Designing a minibinder against an Fe2+/Zn2+ uptake regulation protein

A phenylalanine marks one end of a long strand in the target, an Fe2+/Zn2+ uptake regulation protein from Planctomycetia. The starting design, a 66-residue minibinder, pairs its backbone with that strand and lays a helix beside it.

Target sequence: MTSNRLDHDALSDALGAAGLRSTPQRLAVYDQLAAMDGHPTAEQVFRAVRPRLPRISLATVYKALEALTAVGAVDRLNPEAAGGPTRYDARGDRHYHFRCLRTGAIHDLPTQYDPALIERLDPALADDLRSRGFQVTGYRLELLGYRLPGREGGREA

Starting design: MSRVRLEILPPDPDDPRLGRLRITIESSESDDIYAILAEVIRDLDRELGVEVTNTFIIELGLRRIN

In silico complex, binder last:
């Protein structure tokens, strides 16, 4: 129904509050990422934004994604444990994810996000973290595995 | 019985007030978390036809309280 995407004024304010410039390139990278399905890599975002910004470099796209991540407009899906390239998400609605260990691809799951999952898992955890000076702001759940080879002929992402 | 591992991740280099805690869970079929994740696993199989491991990664977003 609705997305929690930032409009350009809100994005510019967030960047400015962090001491970062709001450039046309950063706004365009955000718009492009927010309009893409899936969880693209920086290179995929670069290729997709080129029709709008033909002179943009891949380095500029990386810098834009870093700035957008720093202000919380974009989530970085780090591949450290699962391997593969870093992927990015500017969608406002929260989803669970599956990561393929062979390819590094990340898939959104249709399962309803449960904001109370962490509380059910460990009811004391949020209070323990608060006593240490931290508030839990949300969570991400990722399942790991492999695509079954018998499905390659008819599968769409 | 589930095995749980906790890792405190380095603060976000662009905002040191933001932290992350990674929880790695090796689920057993009798745990409450497995029952919740069984729905996720059924959706995965239905949508993607995948083989999942019993290892799940949860990353909490943390914000320092002033």
């Amino acid at each position: 129904m609705t997305s929690n995407r930032l409009d350009h004024d809100a994005l510019s304010d967030a960047l400015g509050a962090a001491g970062l410039r709001s450039t046309p390139q950063r706004l365009a990278v955000y718009d492009q990422l927010a309009a893409m399905d899936g969880h693209p890599t920086a290179e995929q975002v670069f290729r997709a934004v080129r029709p709008r910004l033909p002179r943009i470099s891949l380095a500029t796209v990386y810098k834009a994604l870093e700035a957008l991540t720093a202000v919380g407009a974009v989530d970085r899906l780090n591949p450290e444990a699962a391997g593969g390239p870093t992927r990015y998400d500017a969608r406002g609605d929260r989803h669970y994810h599956f990561r393929c260990l062979r390819t590094g691809a990340i898939h959104d799951l249709p399962t309803q996000y449960d904001p109370a999952l962490i509380e059910r898992l460990d009811p004391a955890l949020a209070d323990d973290l608060r006593s240490r000076g931290f508030q839990v702001t949300g969570y991400r759940l990722e399942l790991l595995g492999y695509r079954l080879p018998g499905r390659e002929g008819g599968r769409e992402a | 019985m589930s095995r749980v591992r906790l890792e405190i991740l380095p603060p976000d280099p662009d905002d040191p007030r933001l932290g992350r805690l990674r929880i790695t869970i090796e689920s057993s079929e009798s745990d409450d978390i497995y029952a919740i994740l069984a729905e996720v696993i059924r959706d995965l199989d239905r949508e993607l036809g995948v083989e999942v491991t019993n290892t799940f990664i949860i990353e909490l977003g943390l914000r320092r309280i002033n």

All structures and outcomes here are computed, not measured, and come from assessing predicted interfaces. Each round changes binder residues in the parent, the best design so far.

Round 1. Q: Should I expect D15R, L18F, L44A and I65L to boost binding? D15 and L18 have no steady partners, helix residue L44 touches target F98, L109 and L143, and I65 meets target R130, G133 and F134. A: Yes, a boost is predicted, and this becomes the parent. R15 forms a salt bridge with target D75, F18 reaches target T137, L65 adds target Q135, and A44 keeps only target L109. The gains may outweigh the losses, but no single change can take the credit.

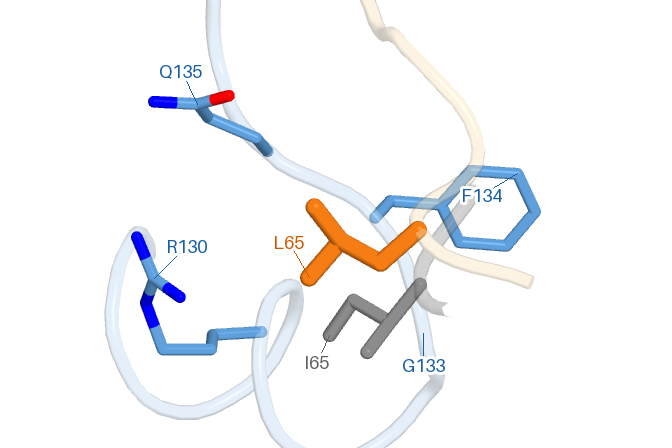
I65L beside target R130, G133, F134 and Q135, with the old side chain gray, the new one orange and target residues blue. Dashes in these pictures mark polar contacts in a single prediction; some don't hold up in repeat predictions, and the text doesn't count them.

Round 2. Q: How does a variant with the loop changes R15Y and S27A fare against the parent? R15 pairs with target D75, while S27 has no steady partner. A: It is predicted to fare far worse. No reliable binding pose emerges, so the cause is unclear, though tyrosine cannot keep the salt bridge.

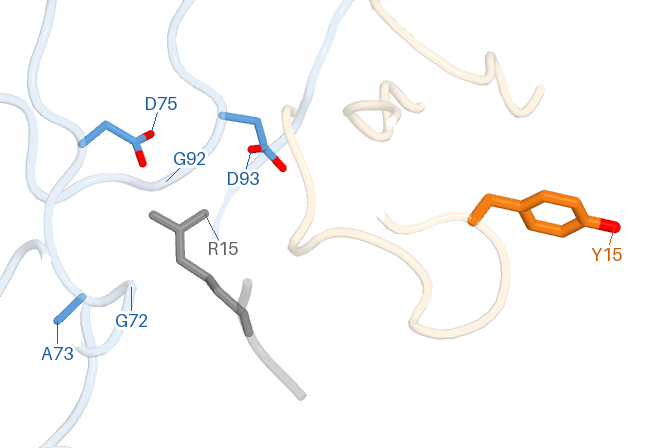
R15Y, overlaid on the parent's pose, near target G72, A73 and D75.

Round 3. Q: Where do L48K, V50P, I58Q and R63H leave the design? L48 and V50 share target F98, I58 touches target I118, Y139 and L141, and R63 hydrogen-bonds to target Q135. A: Far behind the parent in predicted binding, with no dependable pose. Polar groups in hydrophobic sites and a proline in a strand are all plausible causes.

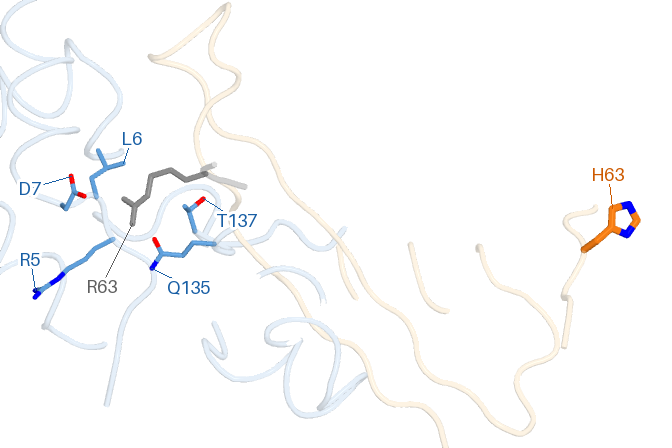
R63H, overlaid on the parent's pose, near target Q135 and T137.

Round 4. Q: Does binding survive R15Y, I41V, E47L and G49I intact? R15 pairs with target D75, I41 grazes target L143, E47 touches target P110, and G49 bonds to the backbone of target L148. A: No, it is predicted to weaken. Y15 shifts to target E66 and R76, V41 rests on target L143, L47 keeps target P110, and I49 adds packing against target L148 and R151. The lost salt bridge may contribute, as may binder V50 leaving target Y146.

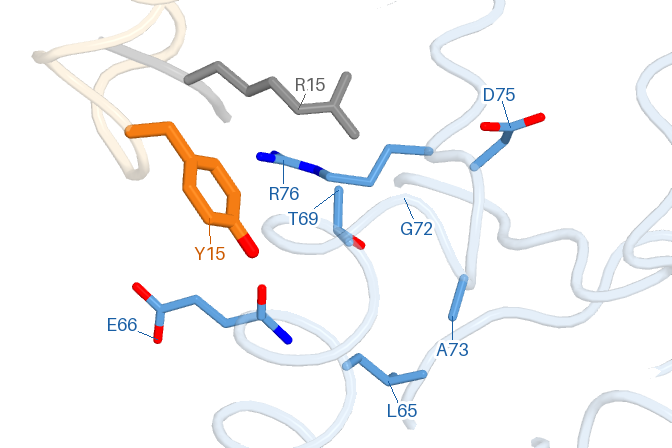
R15Y with target E66, D75 and R76.

Round 5. Q: Is binding impaired by D43L, E47W, T53L and L62T? D43 and E47 touch target P110, D43 hydrogen-bonds to target T111, T53 bonds to target L144, and L62 rests against target F134 and V136. A: Yes, predicted binding is severely impaired. L43 loses the hydrogen bond and T62 loses target V136, while W47 keeps target P110 and L53 adds target G145 and Y146. The losses at 43 and 62 seem the likelier causes.

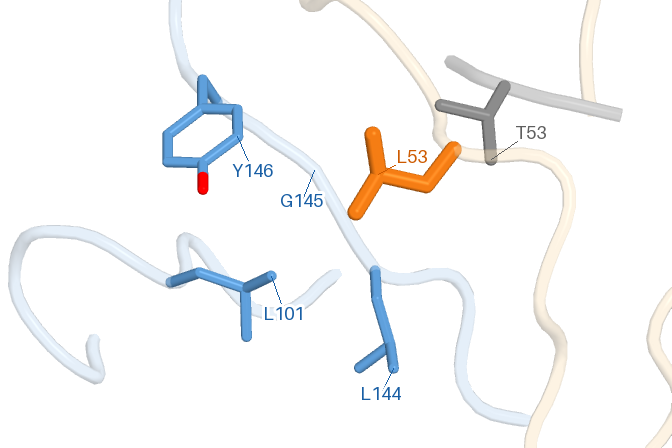
T53L with target L101, L144, G145 and Y146.

Round 6. Q: Should I expect F18T, E39A, R46F and L65K to boost binding? F18 touches target T137, E39 meets target T111, R46 has no steady partner, and L65 lies against target R130 and G133 through Q135. A: No, expect about the same. T18 loses contact, A39 only grazes its partner, F46 finds none, and K65 gives up target R130 and F134. New packing of binder D14 against target E66 and A70 may compensate.

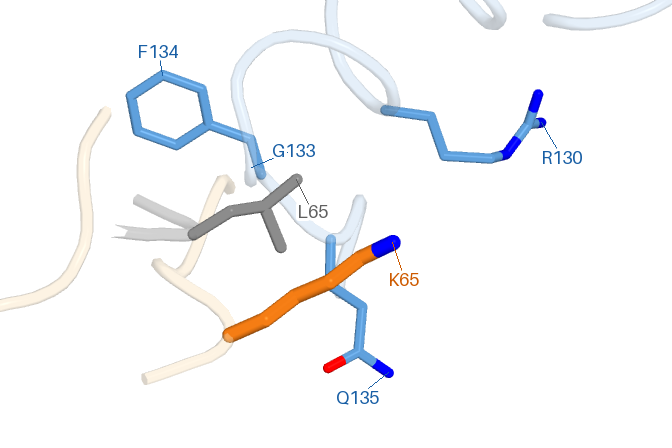
L65K near target R130, G133, F134 and Q135, with the parent overlaid on the new pose.

Round 7. Q: How does a variant with E39F and E51R fare? Helix residue E39 touches target T111, and strand residue E51 pairs with the backbone of target Y146. A: It fares better in prediction and becomes the parent. F39 spans target Y96, T111 and L117, while R51 keeps the pairing and adds target L148. An aromatic ring probably suits that largely hydrophobic patch better than glutamate, although neither change is tested alone.

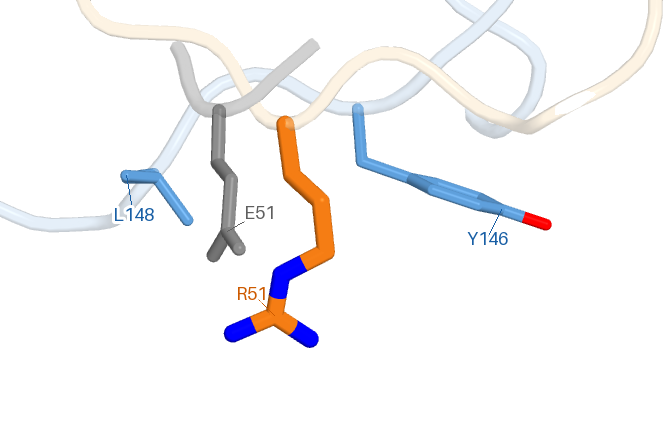
E51R with target Y146 and L148.

Round 8. Q: Where does S30G stand relative to the parent? This loop serine makes no steady target contact. A: Ahead in predicted binding, so it is carried forward. G30 has no steady partner either, and binder R51 loses target L148, so contacts do not explain the gain. Glycine may let the loop turn more easily.

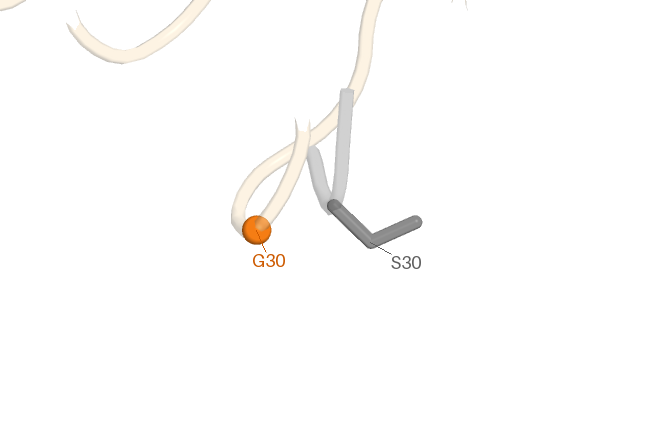
S30G, with no target residue close enough to draw.

Round 9. Q: Does binding survive V40T and T53V intact? Helix residue V40 sits against target Y96, L141 and L143, and loop residue T53 bonds to target L144 through both backbone and side chain. A: No, it is predicted to weaken sharply, leaving no trustworthy pose. A hydroxyl in the hydrophobic site at 40 is a plausible cause, but valine at 53 cannot be excluded.

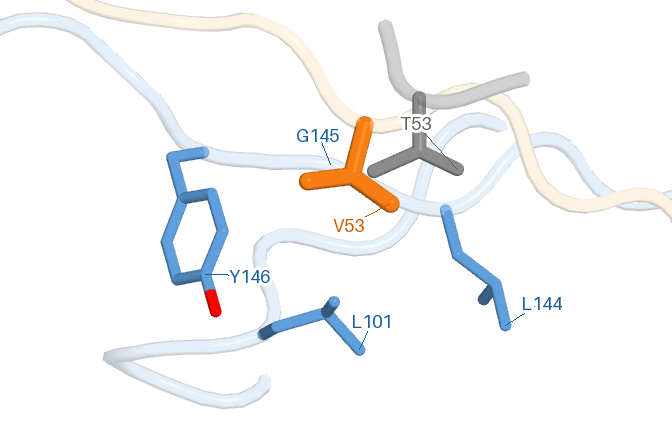
T53V with target L101, L144, G145 and Y146.

Round 10. Q: Is binding impaired by D12Q, G49I, L62V and R63M? D12 forms a salt bridge with target R76, G49 pairs with target L148, L62 touches target F134 and V136, and R63 bonds to target Q135. A: Yes, a large loss is predicted. I49 and V62 keep their partners, but the salt bridge and the side-chain hydrogen bond at 63 disappear, and binder F39 leaves target Y96 and L117. Any of these losses could matter.

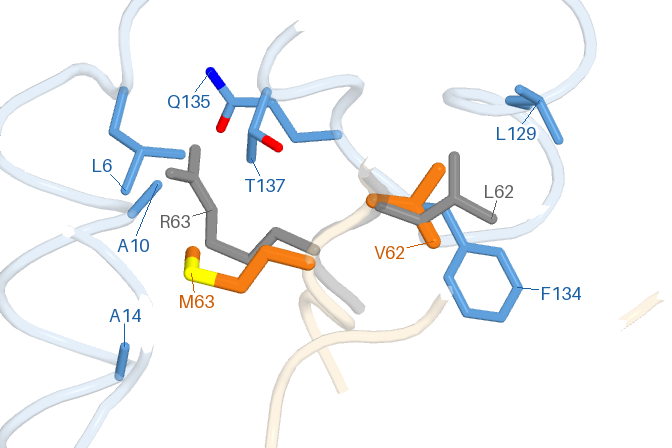
R63M and L62V near target L129, F134 and Q135, with the parent overlaid on the new pose.

Round 11. Q: Should I expect T53E to boost binding? T53 lies against target L144 and bonds to it through backbone and hydroxyl. A: No, expect little difference, and the parent stays. E53 keeps the backbone pairing and adds target G145 and Y146, suggesting that the hydroxyl's bond is replaceable.

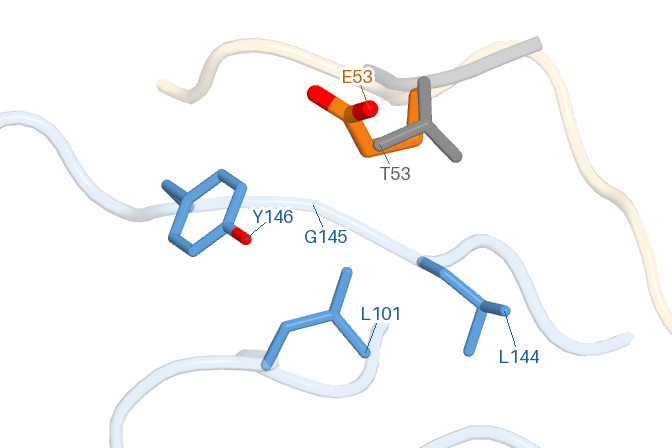
T53E with target L101, L144, G145 and Y146.

Round 12. Q: How does a variant with P13Y, R15N, D43H and L62S fare? P13 has no steady partner, R15 now only brushes target T69, A70 and G72, D43 bonds to target T111, and L62 touches target F134 and V136. A: Far worse in prediction, with no reliable placement on the target. Small, polar serine probably cannot replace leucine's packing, and histidine may disturb the bond at 43.

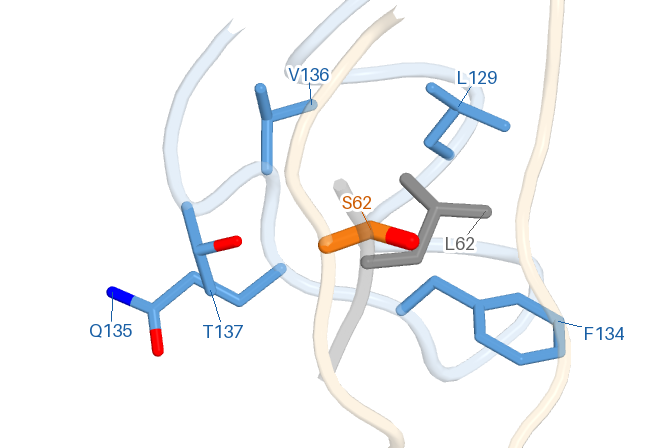
L62S, overlaid on the parent's pose, near target F134 and V136.

Round 13. Q: Where does D45E stand relative to the parent? This helix aspartate only grazes target R151. A: About level in predicted binding, and it is not kept. E45 has no steady partner, so lengthening a peripheral acid probably matters little.

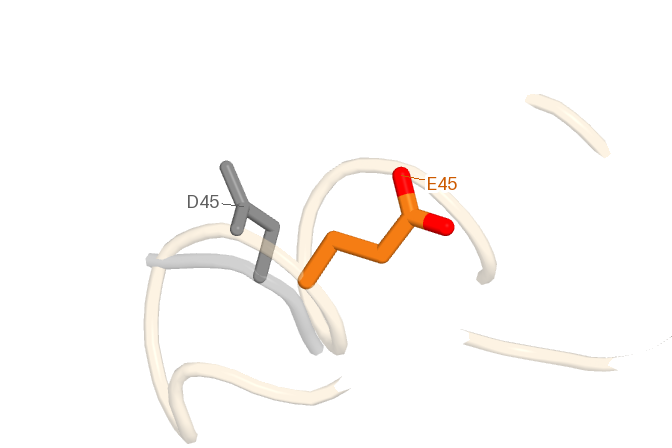
D45E, with no target residue close enough to draw.

Round 14. Q: Does binding survive L62E intact? This strand leucine rests against target F134 and V136. A: No, predicted binding falls steeply. E62 leaves both, touching target T137 and pairing with the backbone of target Q135 instead. This lone change suggests that the patch needs hydrophobic cover, which a charged side chain cannot supply.

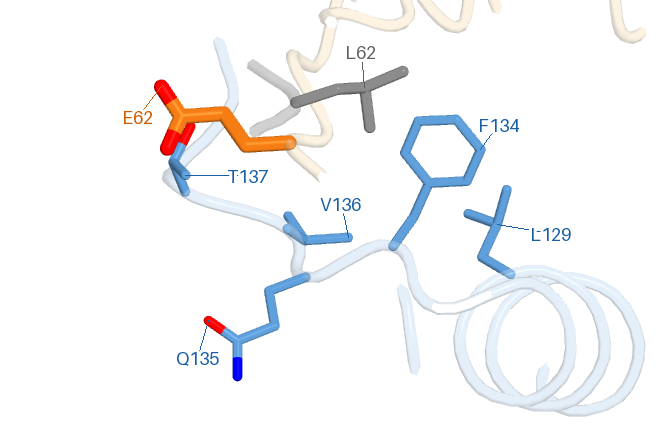
L62E with target F134, Q135, V136 and T137.

Round 15. Q: Is binding impaired by I58Y and L65I? Strand residue I58 touches target I118, Y139 and L141, and L65 meets target R130 and G133 through Q135. A: Yes, heavily, according to the prediction. Y58 trades target Y139 for L121, I65 loses target R130, and binder V40 leaves target L141. Since I65 merely restores the starting residue, crowding by tyrosine is the likelier cause.

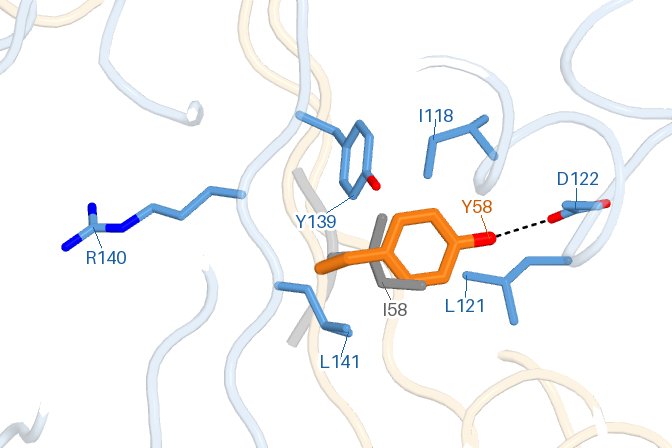
I58Y with target I118, L121, Y139 and L141.

Round 16. Q: Should I expect V52L to boost binding? This strand valine touches target L143. A: No, expect about the same, and the parent stays. L52 adds target F98, but binder L48 loses target L109 and binder V50 loses target R147. These and other shifts may cancel out.

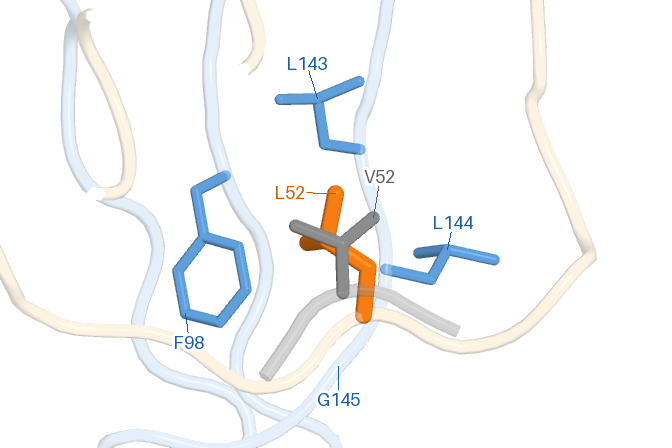
V52L with target F98 and L143.

The best design is the parent from round 8, carrying D15R, L18F, S30G, E39F, L44A, E51R and I65L. It is predicted to bind far better than the start, with a confidently modelled interface.

Final design: MSRVRLEILPPDPDRPRFGRLRITIESSEGDDIYAILAFVIRDADRELGVRVTNTFIIELGLRRLN

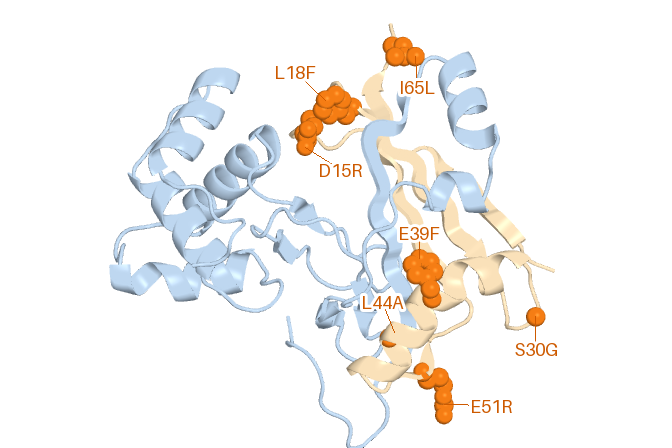
The final complex, with the target pale blue, the binder pale orange and side chains that differ from the start as orange spheres.

The predictions favor a binder that pairs its backbone along target G133 to L148 and covers the neighboring hydrophobic patches. The clearest side-chain preference is leucine at 62, against target F134 and V136: every variant replacing it fares far worse, though only glutamate is tested alone. Grouped changes also support aliphatic V40 and I58 near target L141, aromatic F39 near target Y96, and D43 hydrogen-bonding to target T111. Glycine is favored at loop position 30, while 45, 52 and 53 tolerate the single changes tried. The predictions argue against polar side chains at 40, 58 or 62, a bulky ring at 58, and proline in a pairing strand.